The binder covered a patch of YtxJ, a redox-active protein of the bacillithiol system in Bacillales, made up of a beta strand and the loops and helices around it. The binder was a nanobody of 122 residues. Every structure and outcome described here was computed, and none was tested by experiment.

Target sequence: MKGYEEVTSVNQWKDILEESKKQQVLLLKHSTTCPVSAHAYREFTSFDSPIKTYLVKVIESRAVSNEIGNDLAIRHESPQVFLITNGNAIWSASHWKITKKEMEKAVESI

Starting nanobody: QVQLVESGGALVQPGGSLRLSCAASGFTIINAIMRWYRQAPGKEREWVATISASGGFTAYEDSVKGRFTISRDDARNTVYLQMNSLKPEDTAVYYCAKMSLSEGGFLEVDSWGQGTQVTVSS

Backbone model:
Amino acid sequence: MKGYEEVTSVNQWKDILEESKKQQVLLLKHSTTCPVSAHAYREFTSFDSPIKTYLVKVIESRAVSNEIGNDLAIRHESPQVFLITNGNAIWSASHWKITKKEMEKAVESI
Amino acid sequence: QVQLVESGGALVQPGGSLRLSCAASGFTIINAIMRWYRQAPGKEREWVATISASGGFTAYEDSVKGRFTISRDDARNTVYLQMNSLKPEDTAVYYCAKMSLSEGGFLEVDSWGQGTQVTVSS
């Protein structure tokens, strides 16, 4: 069983934003055709996350990917991971910086 | 060059209202998370309110919930703090802040305004 829930609709994303008022959430923007994203995906799935964890496929769910960038005010990159609290990204990493170690540090530093 | 200029601070009686303005230049507010902070005499600067870049999400420090409202005017590139039911404990210098992600990826204050004084006193 995957350690994340896939986000495929804007309504799901808006619900996640509301959830972020109650608890931190982690979200990965993933490109299924990109080797850098494949590495980030392995790091992401190897991370035993203590918080609710989500993934969006940026090509297949482009409307969702665009809305995330608009709502968080962060320029789109892929792969890209966010730690989200109260509707805001309080931490983000992109590309080769997406590692299990960095995600652990971010979640623990809250 | 990013600049934030606060205005609207005044002396008011308890129960009164004020609206603070933060005029931004050097960036558009629709691209940034914006916050208000305040600093009372002898105390550390504390977070008051946040508005997301989209404007769709706001959050408030518990002591101001229901009394303060953060908002923005995209056309004027300005953030506001409407303060109602003011109390003496709200006396502080109020600062506008532009947030950004640091080199380590964490959300931090990128730029501060110079502040505007709010005094709530009989």

Residues were numbered sequentially along each chain, with no antibody scheme. In the starting model, CDR3 lay along the target strand, where the backbones of binder Gly104, Gly105 and Leu107 made hydrogen bonds. CDR1 touched the same strand, and CDR2 rested on neighbouring loops and a helix. Each round made one swap in the best design so far, called the baseline.

In round 1, the predicted effect of glycine 105 to leucine on binding was strongly negative. This CDR3 glycine had made a backbone hydrogen bond to the backbone of target Ser92, and the leucine variant could not be placed confidently on the target. Glycine fits tight spaces and adopts backbone angles that other residues resist, so a bulky side chain may have disrupted the pairing.

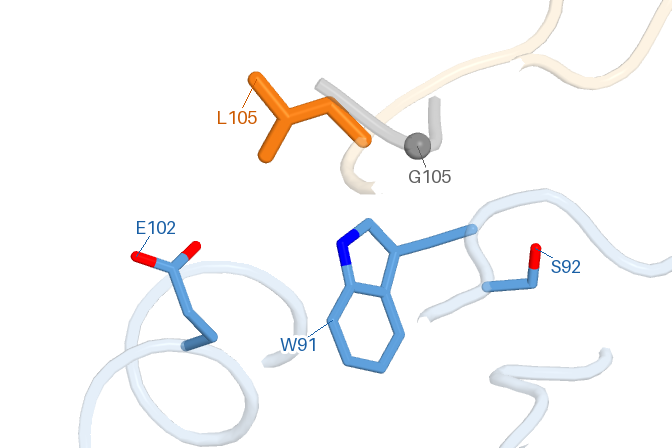
Glycine 105 to leucine, with the old residue in gray, the new side chain in orange, and target Trp91, Ser92 and Glu102 in blue. Only one of the repeated predictions is pictured each time, with dashes for its possible hydrogen bonds; the text counts only contacts that most of the models share.

Under leucine 107 to tyrosine, in round 2, modelled binding was worse. The CDR3 leucine had both packed against target Ile90 and paired with its backbone. No reliable pose emerged with tyrosine, whose long, rigid ring perhaps fitted poorly so close to the strand.

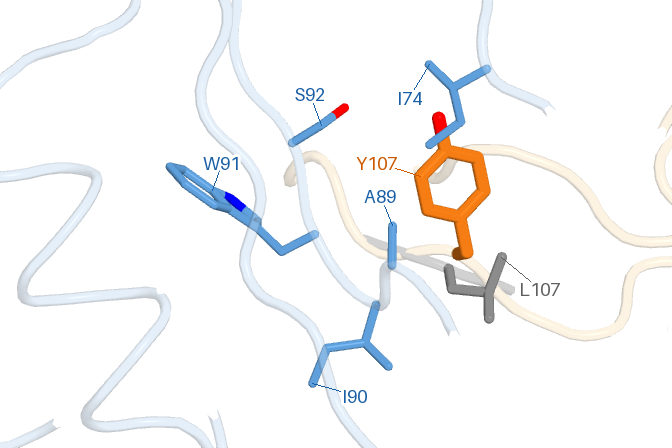
Leucine 107 to tyrosine, beside target Ile74, Ala89, Ile90 and Trp91.

Round 3 changed phenylalanine 106 to methionine, and the computed outcome was a steep decline. The CDR3 ring had rested against target Trp91 on the strand and target Ala106 and Ser109 on a helix. With methionine, the binder's position became uncertain, suggesting that a flexible hydrophobic chain could not stand in for a flat ring.

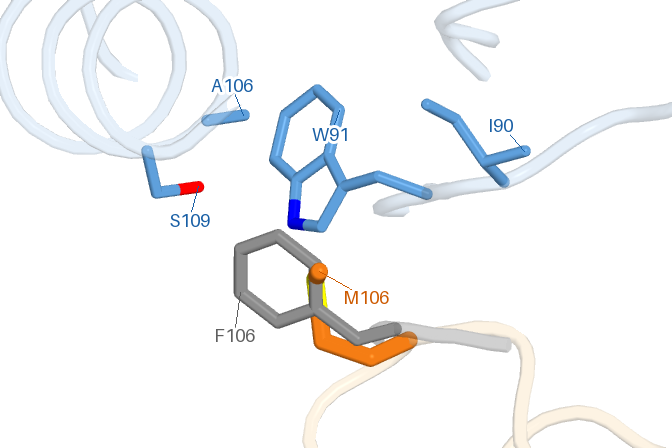
Phenylalanine 106 to methionine, with target Ile90, Trp91, Ala106 and Ser109.

In round 4, serine 100 to glycine appeared detrimental to predicted binding. This CDR3 serine had no consistent contact with the target, yet the variant lacked a dependable pose. The contacts did not explain the loss, though glycine might have loosened the loop.

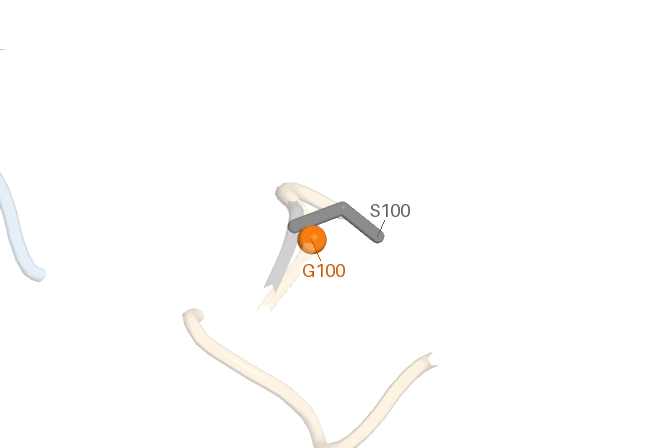
Serine 100 to glycine, laid onto the baseline pose, with no target residue near enough to draw.

The alanine 53 to methionine swap of round 5 compromised predicted affinity. The small CDR2 side chain had sat against Ala73 in a target loop, and the variant had no well-defined placement. Touching alanines bring their backbones close together, which may have left too little room for methionine.

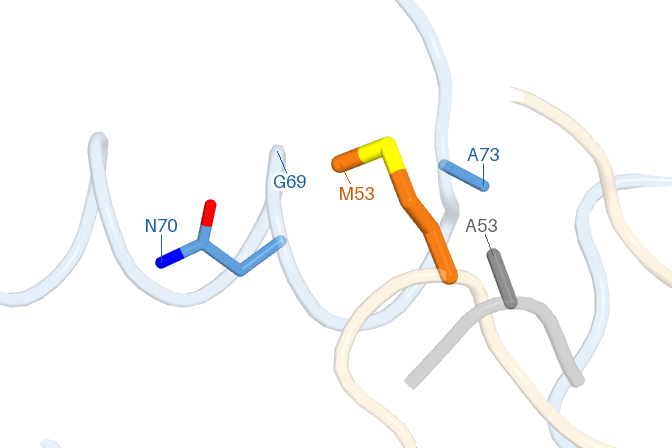
Alanine 53 to methionine, near target Gly69, Asn70 and Ala73.

In round 6, the effect of phenylalanine 106 to threonine on modelled binding was sharply negative. The complex became uncertain without the ring against target Trp91, Ala106 and Ser109. Threonine is short and partly polar, and it probably could not span the space between strand and helix.

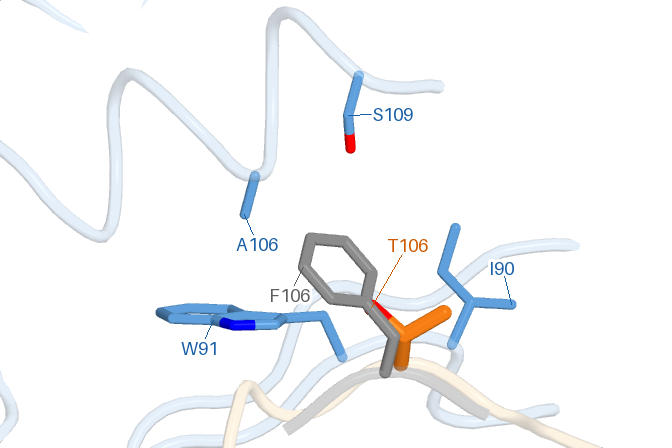
Phenylalanine 106 to threonine, laid onto the baseline pose beside target Trp91, Ala106 and Ser109.

With isoleucine 33 to aspartate, in round 7, binding was predicted to be worse. The CDR1 isoleucine had leaned on target Asn88. Aspartate can in principle accept a hydrogen bond from asparagine, but no trustworthy pose was found. Lost packing and the cost of partly burying a charge were both plausible causes.

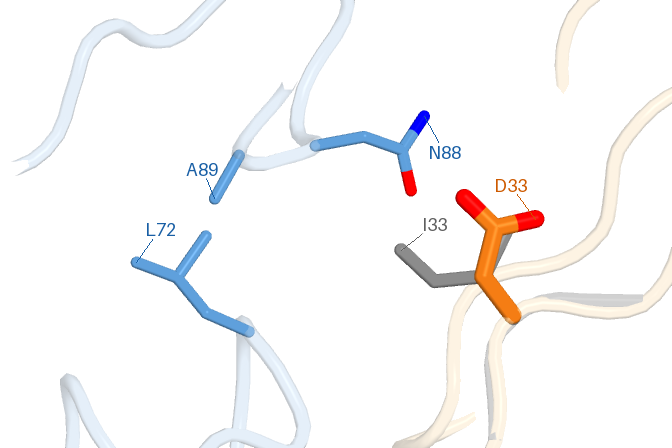
Isoleucine 33 to aspartate, laid onto the baseline pose near target Leu72, Asn88 and Ala89.

Round 8 changed phenylalanine 57 to tyrosine. The outcome was a large fall in predicted binding. This CDR2 ring had nestled against Leu17, Glu18 and Lys21 of a target helix and Gly87 of a target loop. Tyrosine added only a hydroxyl, yet the binder could no longer be positioned with confidence. The site may have offered that group neither space nor a hydrogen-bond partner.

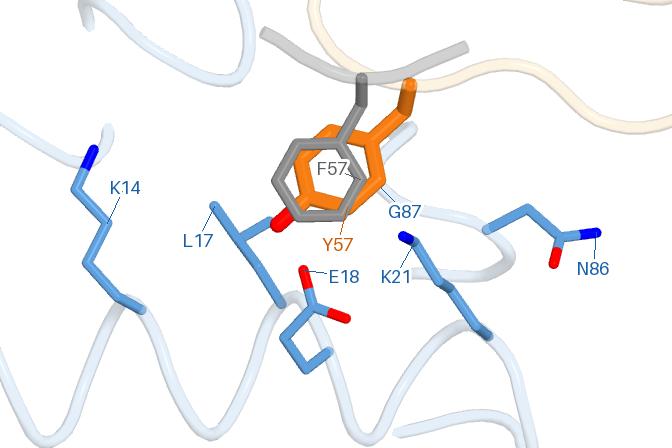
Phenylalanine 57 to tyrosine, among target Leu17, Glu18, Lys21, Asn86 and Gly87.

In round 9, leucine 107 to threonine appeared harmful to computed binding. Leucine's packing and backbone bond with target Ile90 gave way to an unresolved pose. Threonine generally suits strands, but it probably offered too little hydrophobic surface here.

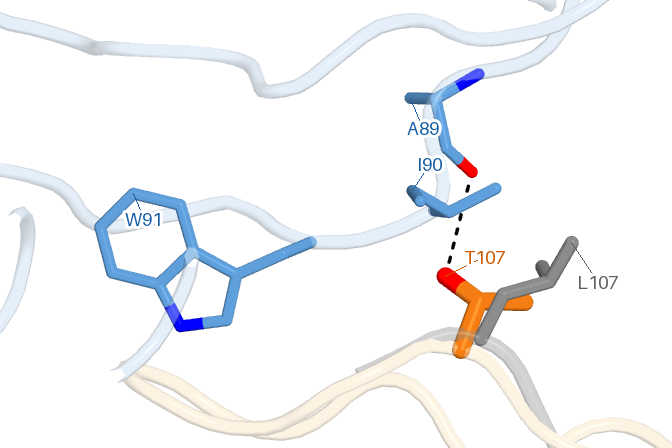
Leucine 107 to threonine, beside target Ala89, Ile90 and Trp91.

The leucine 107 to isoleucine swap of round 10 left predicted affinity about the same. Isoleucine kept the packing and backbone bond with target Ile90 and also reached target Ile74 and Ala89. The pose shifted, however, separating binder Ile33 from target Asn88, binder Phe57 from target Lys21, and binder Leu101 from target Ile74. Gains and losses seemed to cancel, and the swap was not kept.

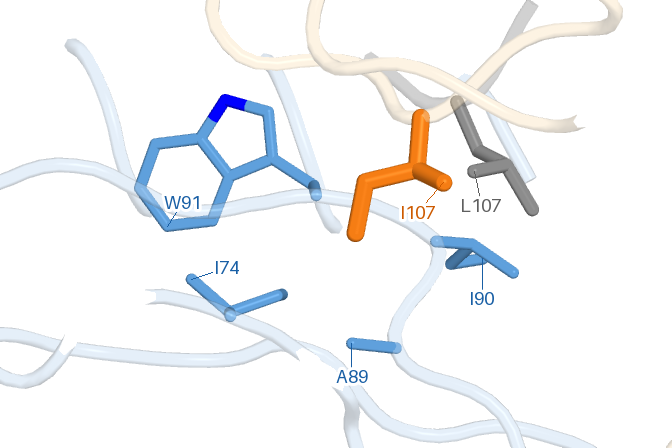
Leucine 107 to isoleucine, with target Ile74, Ala89, Ile90 and Trp91.

In round 11, the modelled effect of leucine 101 to histidine was negative. This CDR3 leucine had made a hydrophobic contact with target Ile74, whereas the variant had no convincing pose. A polar ring was presumably a poorer partner for isoleucine. The starting design remained the baseline.

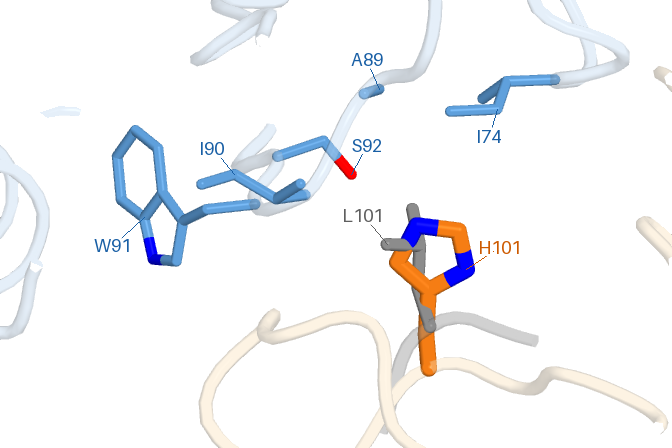
Leucine 101 to histidine, near target Ile74, Ile90, Trp91 and Ser92.

Under threonine 50 to glutamate, in round 12, predicted binding was better. The CDR2 threonine had only grazed target Asn88, while glutamate formed a hydrogen bond with it. The longer side chain likely closed the gap, and a carboxylate is a good acceptor for an asparagine amide. Glu50 entered the baseline.

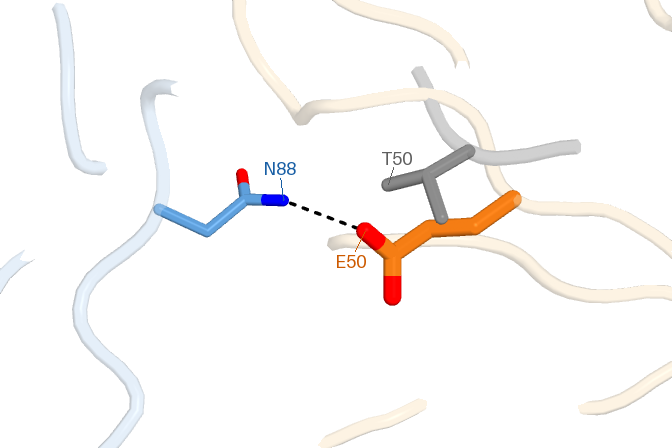
Threonine 50 to glutamate, beside target Asn88.

Round 13 changed phenylalanine 106 to serine, and computed binding declined severely. As with threonine, removing the ring from target Trp91, Ala106 and Ser109 left the pose in doubt. Serine was probably too small and polar to replace that packing, even with Glu50 present.

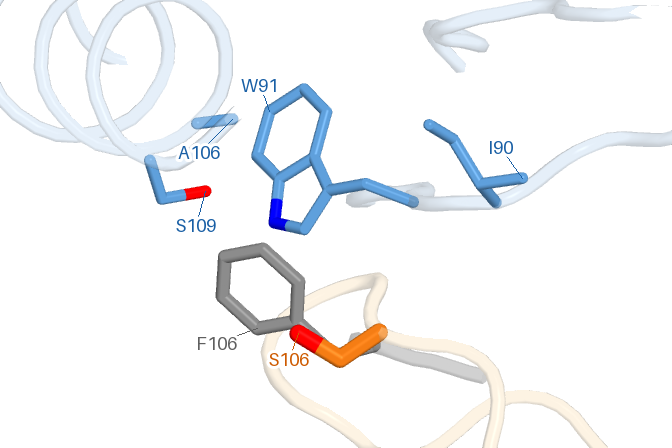
Phenylalanine 106 to serine, laid onto the baseline pose beside target Trp91, Ala106 and Ser109.

In round 14, serine 52 to glutamate appeared highly detrimental to predicted binding. The CDR2 serine had just brushed target Gly87 and Asn88, and the variant could not be reliably placed. A light contact did not necessarily mean spare room: glutamate may have crowded the target loop or been repelled by the binder's own Glu50.

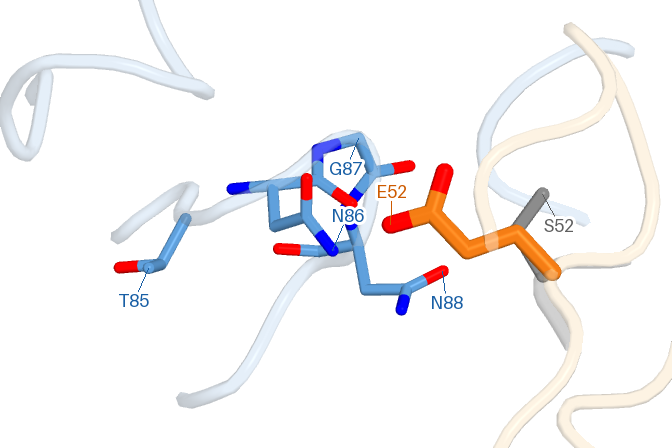
Serine 52 to glutamate, laid onto the baseline pose near target Thr85, Asn86, Gly87 and Asn88.

The phenylalanine 106 to tyrosine swap of round 15 boosted predicted affinity. The ring still lay against target Trp91 and Ala106, and although packing with target Ser109 lapsed, a hydrogen bond formed to the backbone of target Ala106. The same swap had fared badly at binder position 57, but here the hydroxyl apparently found a partner. Tyr106 joined Glu50 in the baseline.

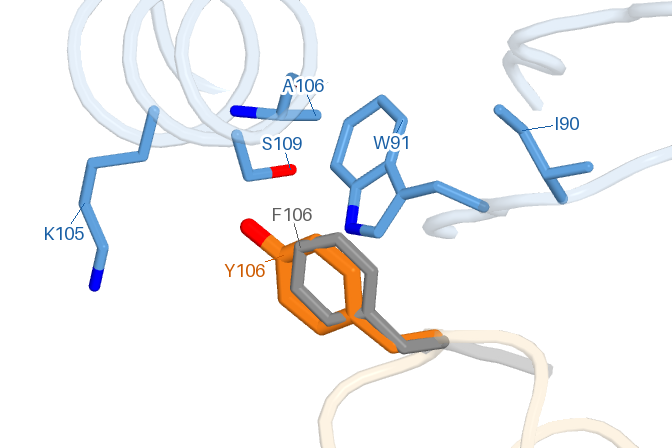
Phenylalanine 106 to tyrosine, with target Trp91, Lys105, Ala106 and Ser109.

In round 16, the effect of tyrosine 106 to leucine on computed binding was strongly negative. Leucine still touched target Trp91 but lost both the packing and the hydrogen bond with target Ala106. The backbone bond from binder Gly104 to target Trp91 also disappeared. Together with the methionine result, this suggested that the site needed the shape and reach of an aromatic ring.

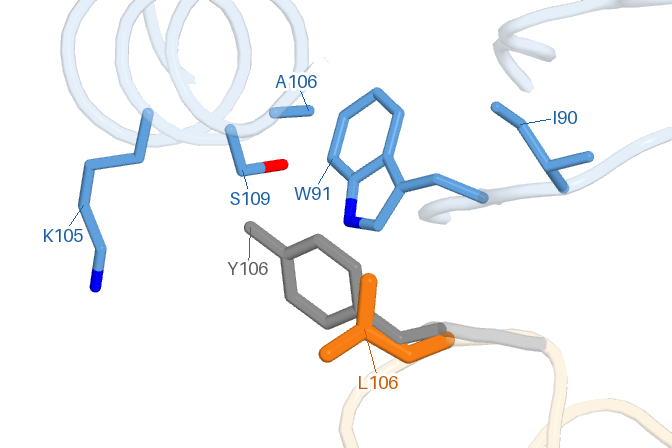
Tyrosine 106 to leucine, with target Trp91, Lys105, Ala106 and Ser109.

With serine 54 to lysine, in round 17, modelled binding was better. The CDR2 serine had scarcely reached target Asp71, while lysine lay against both Asn70 and Asp71 on a target helix. Its length probably supplied the extra packing. Its positive charge may also have suited the aspartate, although no salt bridge was seen. Lys54 was kept.

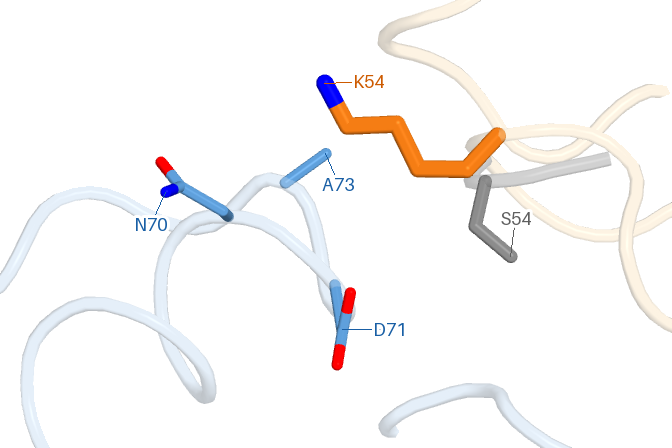
Serine 54 to lysine, near target Asn70, Asp71 and Ala73.

The best design overall combined threonine 50 to glutamate, serine 54 to lysine and phenylalanine 106 to tyrosine. It was predicted to bind far better than the starting nanobody, with moderate confidence in the modelled interface.

Final nanobody: QVQLVESGGALVQPGGSLRLSCAASGFTIINAIMRWYRQAPGKEREWVAEISAKGGFTAYEDSVKGRFTISRDDARNTVYLQMNSLKPEDTAVYYCAKMSLSEGGYLEVDSWGQGTQVTVSS

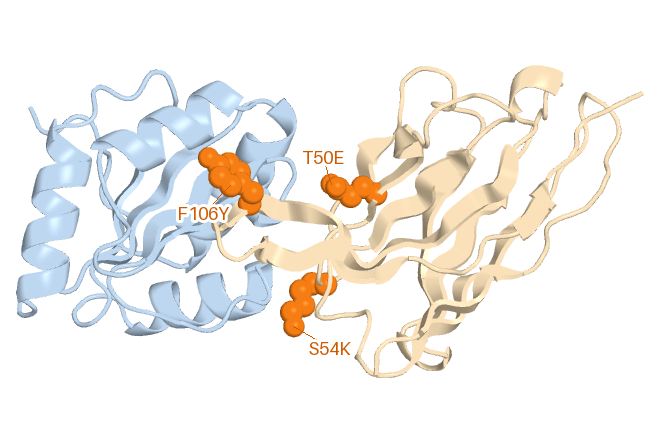
The whole final complex, with the target in pale blue, the binder in pale orange and the side chains that differ from the start as orange spheres.

The predictions favored a binder whose CDR3 paired with the target strand, backbone to backbone, through binder Gly105 with target Ser92 and binder Leu107 with target Ile90. Position 105 did far better as glycine than as leucine, and position 107 suited a branched hydrophobic side chain, either leucine or isoleucine. Between them, position 106 called for an aromatic ring against target Trp91 and Ala106, preferably tyrosine, which also bonded to the target backbone.

In CDR2, the predictions favored phenylalanine at 57 against the target helix carrying Leu17, Glu18 and Lys21, glutamate at 50 to bond with target Asn88, and lysine at 54 to reach target Asn70 and Asp71. In the final model, the backbone of binder Thr58 also bonded to target Asn86, and Ile33 of CDR1 still packed against target Asn88.

The swaps to avoid, by the same predictions, were above all a nonaromatic residue at binder position 106, bulk at 105, tyrosine at 57 and glutamate at 52. Smaller but clear losses followed aspartate at 33, methionine at 53, glycine at 100, histidine at 101, and tyrosine or threonine at 107. The computed gains came from keeping the strand pairing and ring packing intact while extending side chains toward polar partners within reach.